The target is UPF0125 protein ENN42_10500 from Thioalkalivibrio, or possibly one domain of it.

Target sequence: MSEKGSIQVQVVYARPEGIFLNDCVLAPGATIDDALLASGLMNRHSEIDWQVLQVGVYGKVLKRSHELVDGDRVEIYRPLEEMARSSREELTRDDKA

Starting antibody Fv, numbered sequentially along each chain: VH: QVQLQESGPGLVAPSQSLSITCTVSGFSLSDSFVNWVRQPPGKGLEWLGMIFTSPQPYYNSALKSRLSISKDNSKSQVFLKMNSLHTDDTARYYCARLKRQYLDYWGQGTTVTVSS VL: DIVLTQSPASLSASVGETVTITCRASGNIYKSLAWYQQKQGKSPQLLVYYADKLADGVPSRFSGSGSGTQYSLKINSLQPDDFGSYYCQHLEGTTMTFGGGTKLEIK

In silico complex, binder last:
Amino acid sequence: MSEKGSIQVQVVYARPEGIFLNDCVLAPGATIDDALLASGLMNRHSEIDWQVLQVGVYGKVLKRSHELVDGDRVEIYRPLEEMARSSREELTRDDKA
Amino acid sequence: QVQLQESGPGLVAPSQSLSITCTVSGFSLSDSFVNWVRQPPGKGLEWLGMIFTSPQPYYNSALKSRLSISKDNSKSQVFLKMNSLHTDDTARYYCARLKRQYLDYWGQGTTVTVSS
Amino acid sequence: DIVLTQSPASLSASVGETVTITCRASGNIYKSLAWYQQKQGKSPQLLVYYADKLADGVPSRFSGSGSGTQYSLKINSLQPDDFGSYYCQHLEGTTMTFGGGTKLEIK
């Protein structure tokens, strides 16, 4: 986009079956959460509870509220699928602690 | 108990703005997403927009120029503003929580009538 | 953007019958589809998620199915409490879309 009111980031999720990789154009101030949603990761992997994913940028684990900058590469490091699978089977119940 | 409750003006004149507040309880806005959906009388559901854990909102592209969504995490409130109202903006307005990719809890909705 | 087309727009059926409502997506949505039930005068309620998973408390006479661009909601042994409107929904990235709805009336 030639008007520079936006940032470009990548979202990467590597699994034994293959790699999810998508580019996203986001507004300045966007967070890892914004990138995860906008990338379509959850569309391809709708069984995953994205709220329990371990994420970061360039090998550094970060909170999902972390603000991104242009060129950042958002990475999924260690999804807690075993523990999250229990919680996901209860997806439609209240998710109170 | 998860709850959402909308509060709005009821009656608004054309060309004015509406403002609706969604007050939530039983969950935190700092780690949850809230959506706005409206339903004109006798019609279907129309998504208006959403706000994430960041204050960055996303909008229905057809309505984007007239919409503003914001939130105050400390007050557990999400705000919807729509400018330049027309009579066909008469609808019941809902807020709803996004869980994964679906709306698992809805408010009861508030009716806004746009009429002179 | 993904467009969801529901059919039929309205439907009348008797208690005890089986009905099927369909939702067609304009592109592959990879089973990322929900169904909502809206009883008259009430808010919508989540019925089915991920195309074929029942939300908590939903009777087993409801079932969802589909893949790719074609999805269905089936109601077996229709009860009086089932009348109302039904909507499909998809979230593509940051854009949410609803189908146009199906009004189910009980004869």

Every structure and outcome here is a prediction, and none rests on measured binding.

## Step 1

Q: The starting design is the first template, the running best on which substitutions are made. What does heavy-chain S54->D/Y105->L do? S54, in CDR-H2, lies against target T31 and hydrogen-bonds to D34, while Y105 has no consistent contact.

A: The pair scores far below the template and yields no reliable pose. An aspartate beside target D34 could cause charge repulsion, though either substitution may be responsible.

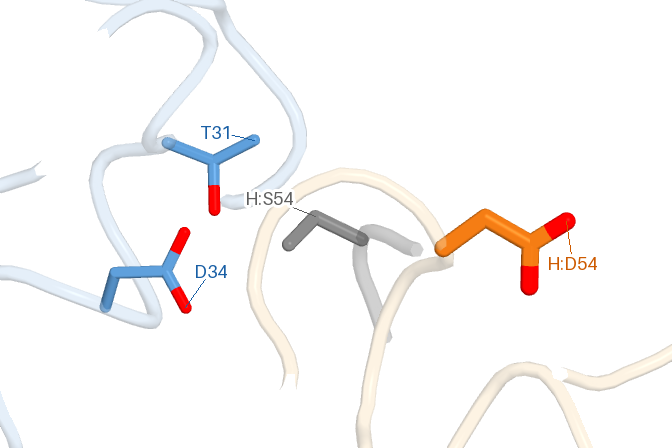
Heavy-chain S54->D near target T31 and D34, with the old side chain gray, the new one orange and target residues blue. Here and below, any dashes link polar atoms that lie close in one sampled model; some don't hold up in repeat predictions, and the text doesn't count them.

## Step 2

Q: How does heavy-chain Y102->T fare with light-chain Y30->E? Y102 has no stable contact, and Y30, in CDR-L1, rests against target R44.

A: The variant is inferior by the score, and its placement is uncertain. Glutamate might seem a natural partner for arginine, but it gives up the ring's broad surface. Losing Y102 could also matter.

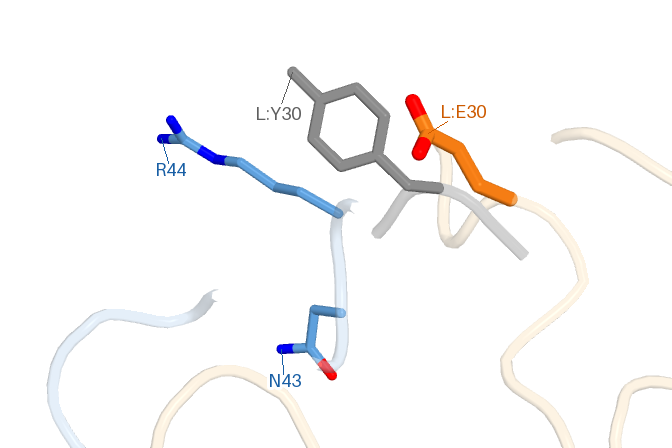
Light-chain Y30->E with target N43 and R44.

## Step 3

Q: What follows from heavy-chain Y105->F with light-chain G93->D? Y105 makes no lasting contact, whereas the backbone of G93, in CDR-L3, hydrogen-bonds to target N43.

A: This is predicted to be strongly deleterious, and no dependable pose emerges. Glycine permits close approach and unusual backbone angles, which aspartate may prevent, although its effect is not isolated.

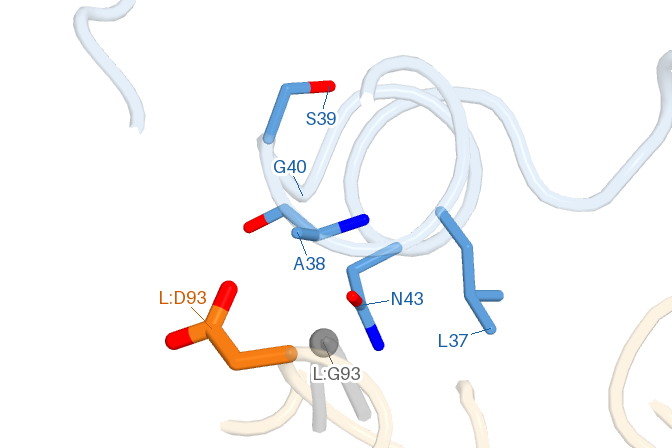
Light-chain G93->D with target L37, A38, S39, G40 and N43.

## Step 4

Q: What about heavy-chain S54->P/Y105->L, which replaces the serine touching target T31 and D34 along with the noncontacting tyrosine?

A: It scores below the template, without a trustworthy pose. Proline has neither a hydroxyl nor a backbone NH to offer D34. However, Y105->L is shared with step 1 and could contribute to both results.

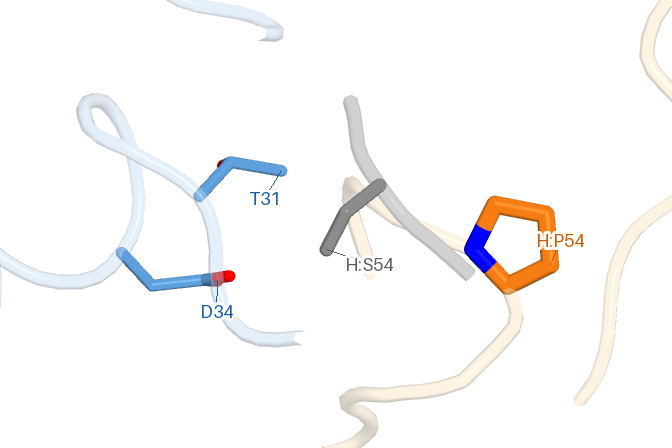
Heavy-chain S54->P with target T31 and D34.

## Step 5

Q: Heavy-chain Q101, in CDR-H3, lies against target M42. What happens with Q101->V?

A: The variant is far superior by the score and becomes the template. V101 still touches M42, but the pose shifts. Heavy-chain R100 now meets target W50, and light-chain S32 contacts and hydrogen-bonds to N43, while light-chain G93 loses its bond to N43. A compact, nonpolar side chain probably suits the methionine better than a polar amide does.

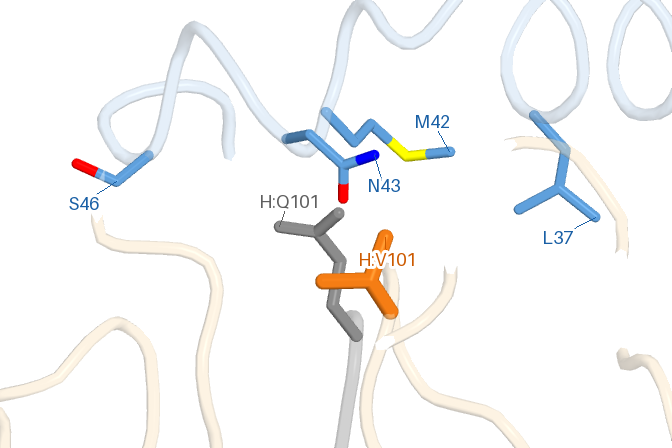
Heavy-chain Q101->V with target L37, M42, N43 and S46.

## Step 6

Q: Heavy-chain S54 now only grazes target G29, A30 and D34. What does S54->N do?

A: It is predicted to be neutral, so the template stays. N54 hydrogen-bonds to the backbone of G29, while heavy-chain P55 loses contact with that glycine. The two changes may offset each other.

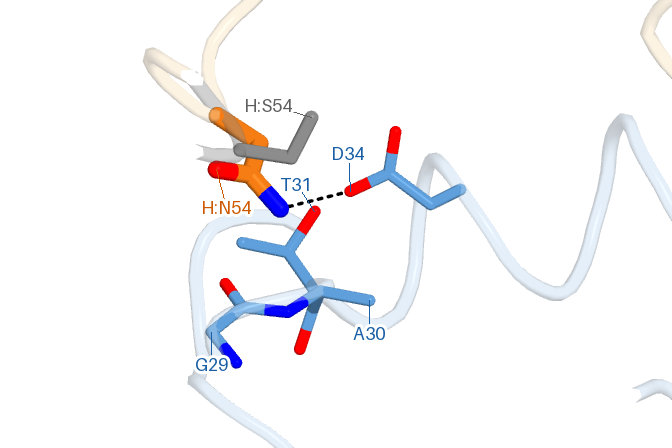
Heavy-chain S54->N with target G29, A30, T31 and D34.

## Step 7

Q: Light-chain Y50, in CDR-L2, hydrogen-bonds to the backbone of target M42 and leans on S46. How does Y50->R compare?

A: It is expected to hurt. R50 touches S46 and E47 but lacks the M42 bond. Heavy-chain R100 also loses target I48 and W50, and heavy-chain P55 loses G29. The rigid tyrosine probably holds an alignment that flexible arginine cannot.

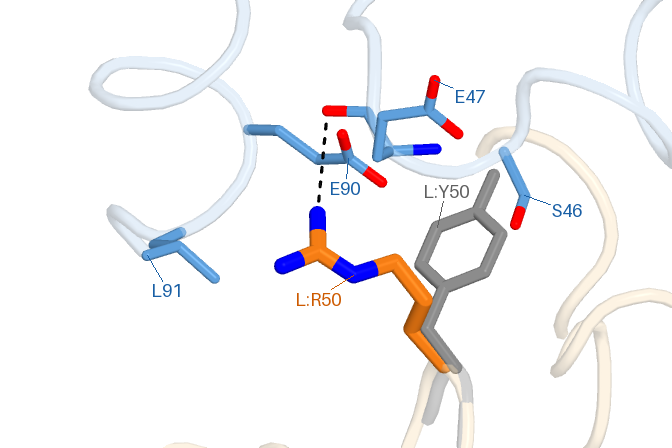
Light-chain Y50->R with target S46, E47, E90 and L91.

## Step 8

Q: Heavy-chain R100 hydrogen-bonds to the backbone of target S46 and I48, forms a salt bridge with D49 and rests on W50. What does R100->S do?

A: It scores level with the template and is not kept. S100 merely brushes target L37, M42 and W50. The arginine's polar contacts apparently add little overall, perhaps because they cost water removal and side-chain freedom.

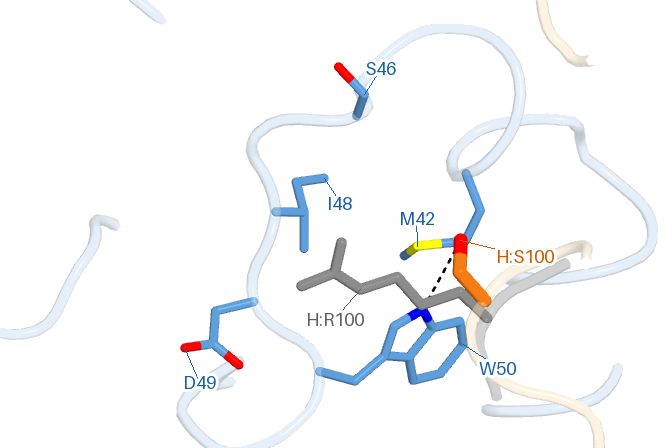
Heavy-chain R100->S with target M42, S46, I48, D49 and W50.

## Step 9

Q: Light-chain G93 has only glancing contact with target L37, A38 and N43. What is the effect of G93->I?

A: The variant scores far below the template and cannot be placed reliably. Together with step 3, this suggests that the loop needs glycine's small size or backbone freedom, however faint its contacts.

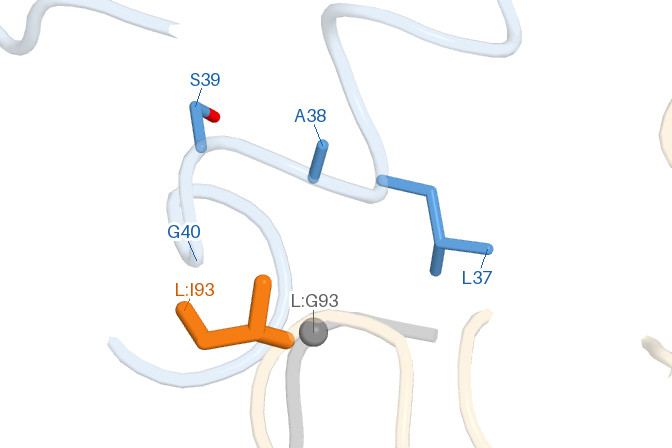
Light-chain G93->I with target L37, A38, S39 and G40.

## Step 10

Q: How does heavy-chain S54->T/V101->I fare? S54 skims target G29, A30 and D34, and V101 sits against M42.

A: The pair is predicted to be neutral, leaving the template unchanged. T54 just reaches G29, while I101 touches both M42 and N43. Each substitution adds one carbon and preserves the chemistry, which may explain the tolerance.

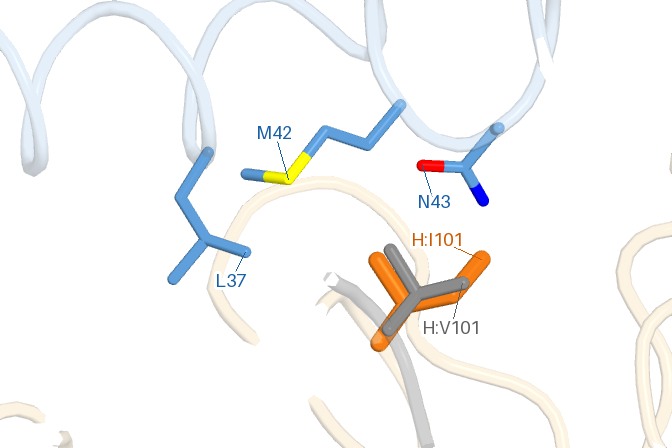
Heavy-chain V101->I with target L37, M42 and N43.

## Step 11

Q: Heavy-chain P55, in CDR-H2, rests on target G29. What comes of P55->I?

A: It is neither superior nor inferior by the score and is set aside. I55 grazes P28 and G29, and heavy-chain Q56 gains a hydrogen bond to the backbone of target A27. This loop seems to offer no pocket for a larger hydrophobic group.

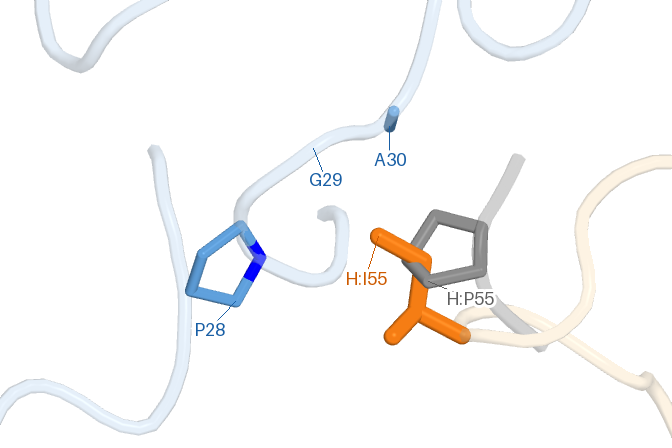
Heavy-chain P55->I with target P28, G29 and A30.

## Step 12

Q: What does light-chain Y30->V/L91->K do? Y30 lies against target R44, while L91, in CDR-L3, touches L37 and hydrogen-bonds through its backbone to N43.

A: It is expected to hurt greatly. Both positions keep their partners, but heavy-chain P55 loses target G29 and heavy-chain R100 loses W50. A smaller surface against R44 or a charge beside nonpolar L37 could be the cause.

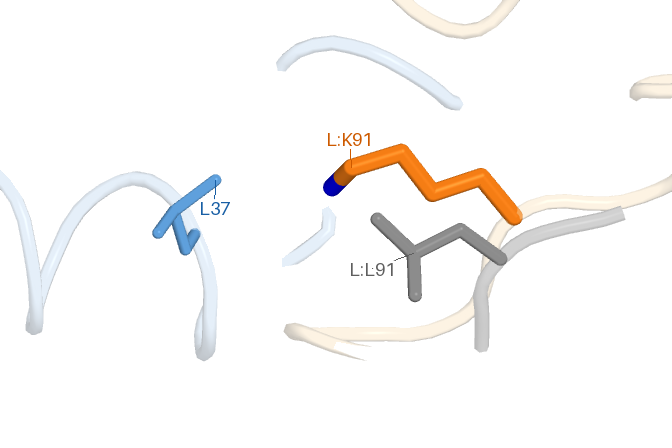
Light-chain L91->K with target L37.

## Step 13

Q: What happens when heavy-chain R100->E joins light-chain L91->G? R100 engages target S46, I48, D49 and W50, and L91 contacts L37 and N43.

A: The pair scores above the template and replaces it. E100 lies against M42 and W50, while G91 keeps the backbone bond to N43 but leaves L37. In the heavy chain, F52 trades target D33 for D34 and L37, T53 gains a hydrogen bond to T31, M50 loses L37 and P55 loses G29. Removing the leucine may let CDR-H2 settle differently, but neither substitution can be credited alone.

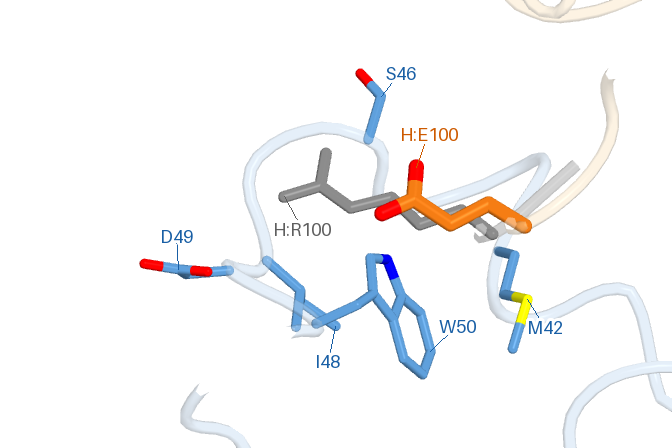
Heavy-chain R100->E with target M42, S46, I48, D49 and W50.

## Step 14

Q: Heavy-chain T53 hydrogen-bonds to target T31 and D34, reaching D34 through its backbone too. How does T53->H compare?

A: It is far inferior by the score. H53 loses those bonds and touches target S65 instead. Heavy-chain F52 slips from D34 and L37 back to D33, and heavy-chain S54 leaves A30, although heavy-chain Y58 gains a bond to D34. The ring is probably too bulky for a site that fits a small hydroxyl.

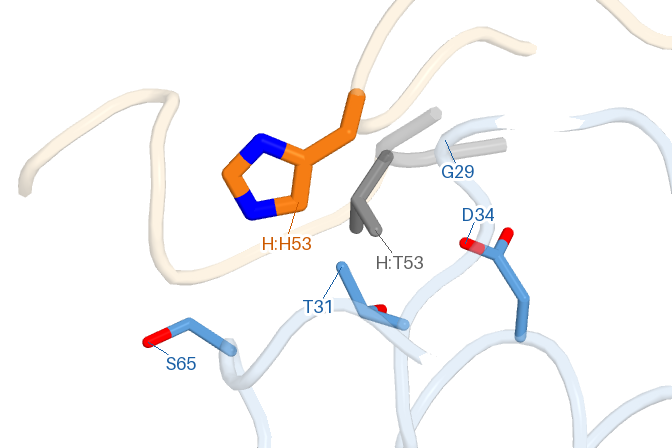
Heavy-chain T53->H with target G29, T31, D34 and S65.

## Step 15

Q: Heavy-chain Y58 makes faint contact with target L26. What does Y58->F change?

A: The predicted effect is neutral, and the template stands. F58 touches L26 just as lightly. Heavy-chain Q56 and light-chain S32 gain hydrogen bonds to the backbone of target A27 and N43, respectively. The tyrosine hydroxyl appears dispensable.

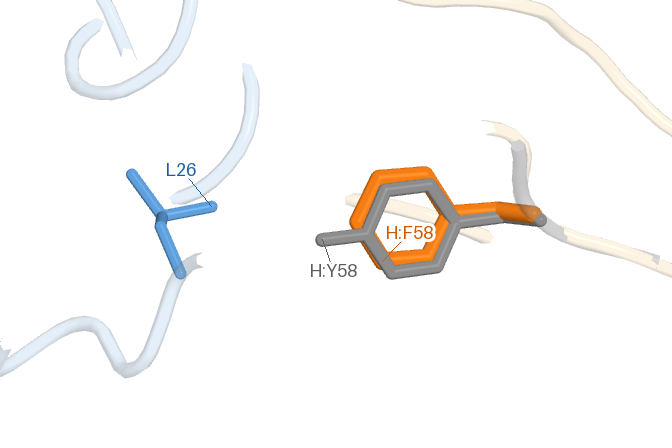
Heavy-chain Y58->F with target L26.

## Step 16

Q: What follows from heavy-chain P55->S/E100->K? P55 no longer has a consistent contact, and E100 rests against target M42 and W50.

A: The pair is predicted to be beneficial and becomes the template. K100 touches M42 and hydrogen-bonds to the backbone of I48. S55 makes no lasting contact, and heavy-chain S54 loses target A30. Lysine offers both a nonpolar stem and a hydrogen-bond donor, but the uncharged serine in step 8 matched arginine, so positive charge alone is a doubtful explanation. A more flexible CDR-H2 may also contribute.

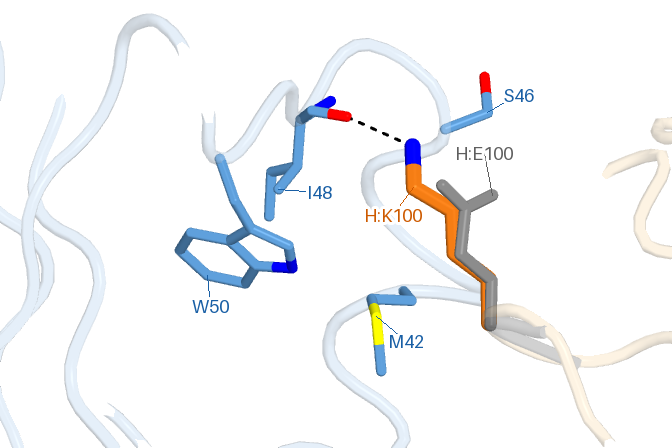
Heavy-chain E100->K with target M42, S46, I48 and W50.

## Step 17

Q: Light-chain E92, in CDR-L3, touches target N43 and forms a salt bridge with R44. What does E92->V do?

A: It scores below the template. V92 keeps the N43 contact and heavy-chain K100 gains one with target W50, but the salt bridge is gone. That lost charge pairing is the likely cost.

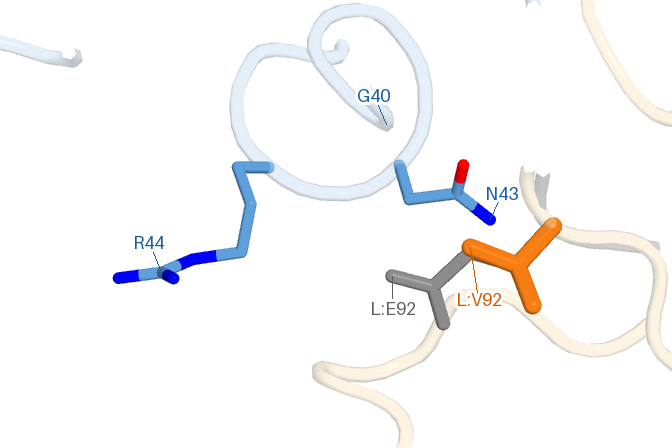
Light-chain E92->V with target G40, N43 and R44.

## Step 18

Q: How does light-chain G91->K/E92->L fare? The G91 backbone bonds to target N43, and E92 contacts N43 and pairs with R44.

A: The combination is predicted to be deleterious. K91 keeps the backbone bond and reaches target L37, while L92 only brushes G40 and N43. Losing the salt bridge could suffice, as in step 17, so the lysine's share is unclear.

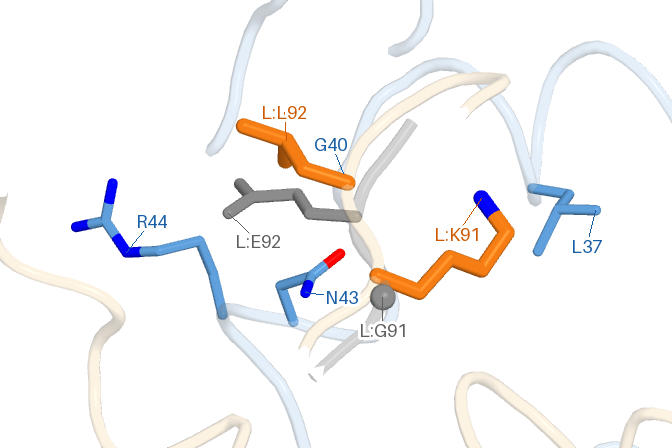
Light-chain G91->K/E92->L with target L37, G40, N43 and R44.

## The resulting design

The best design comes from step 16 and carries heavy-chain P55->S/R100->K/Q101->V and light-chain L91->G. It scores far above the start, and its interface is modelled with confidence.

Final sequence: VH: QVQLQESGPGLVAPSQSLSITCTVSGFSLSDSFVNWVRQPPGKGLEWLGMIFTSSQPYYNSALKSRLSISKDNSKSQVFLKMNSLHTDDTARYYCARLKKVYLDYWGQGTTVTVSS VL: DIVLTQSPASLSASVGETVTITCRASGNIYKSLAWYQQKQGKSPQLLVYYADKLADGVPSRFSGSGSGTQYSLKINSLQPDDFGSYYCQHGEGTTMTFGGGTKLEIK

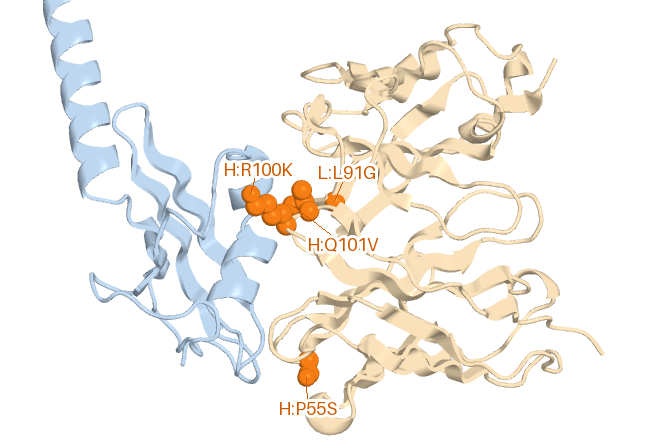
The whole final complex, with the target pale blue, the binder pale orange and side chains that differ from the start as orange spheres.

## What the predictions favor

Along the target helix bearing D33, D34, L37 and A38, the predictions favor aromatic and nonpolar cover from heavy-chain F33, F52 and L98, though these were never varied. Beside them, heavy-chain T53 and S54 hydrogen-bond to D34, and T53 also to T31. Position 53 appears to need a small hydroxyl side chain, while 54 tolerates other small, uncharged polar residues.

Near target M42, valine is favored over glutamine at heavy-chain 101, and isoleucine appears acceptable. V101 has no steady contact in the final model, so it may act partly through the pose. Heavy-chain 100 is permissive, with lysine reaching M42 and I48 in the best design.

Around target M42, N43 and R44, the light chain supplies a tyrosine at 50, hydrogen bonds from S32 and the G91 backbone, and an acidic side chain at 92. Y30 also lies against R44, and both variants replacing it score lower, though each has a second substitution.

The predictions argue against bulk at heavy-chain 53 or light-chain 93, arginine at light-chain 50, and loss of the salt bridge to target R44. On the weaker evidence of paired substitutions, they also disfavor aspartate or proline at heavy-chain 54, replacing heavy-chain Y105, and lysine at light-chain 91.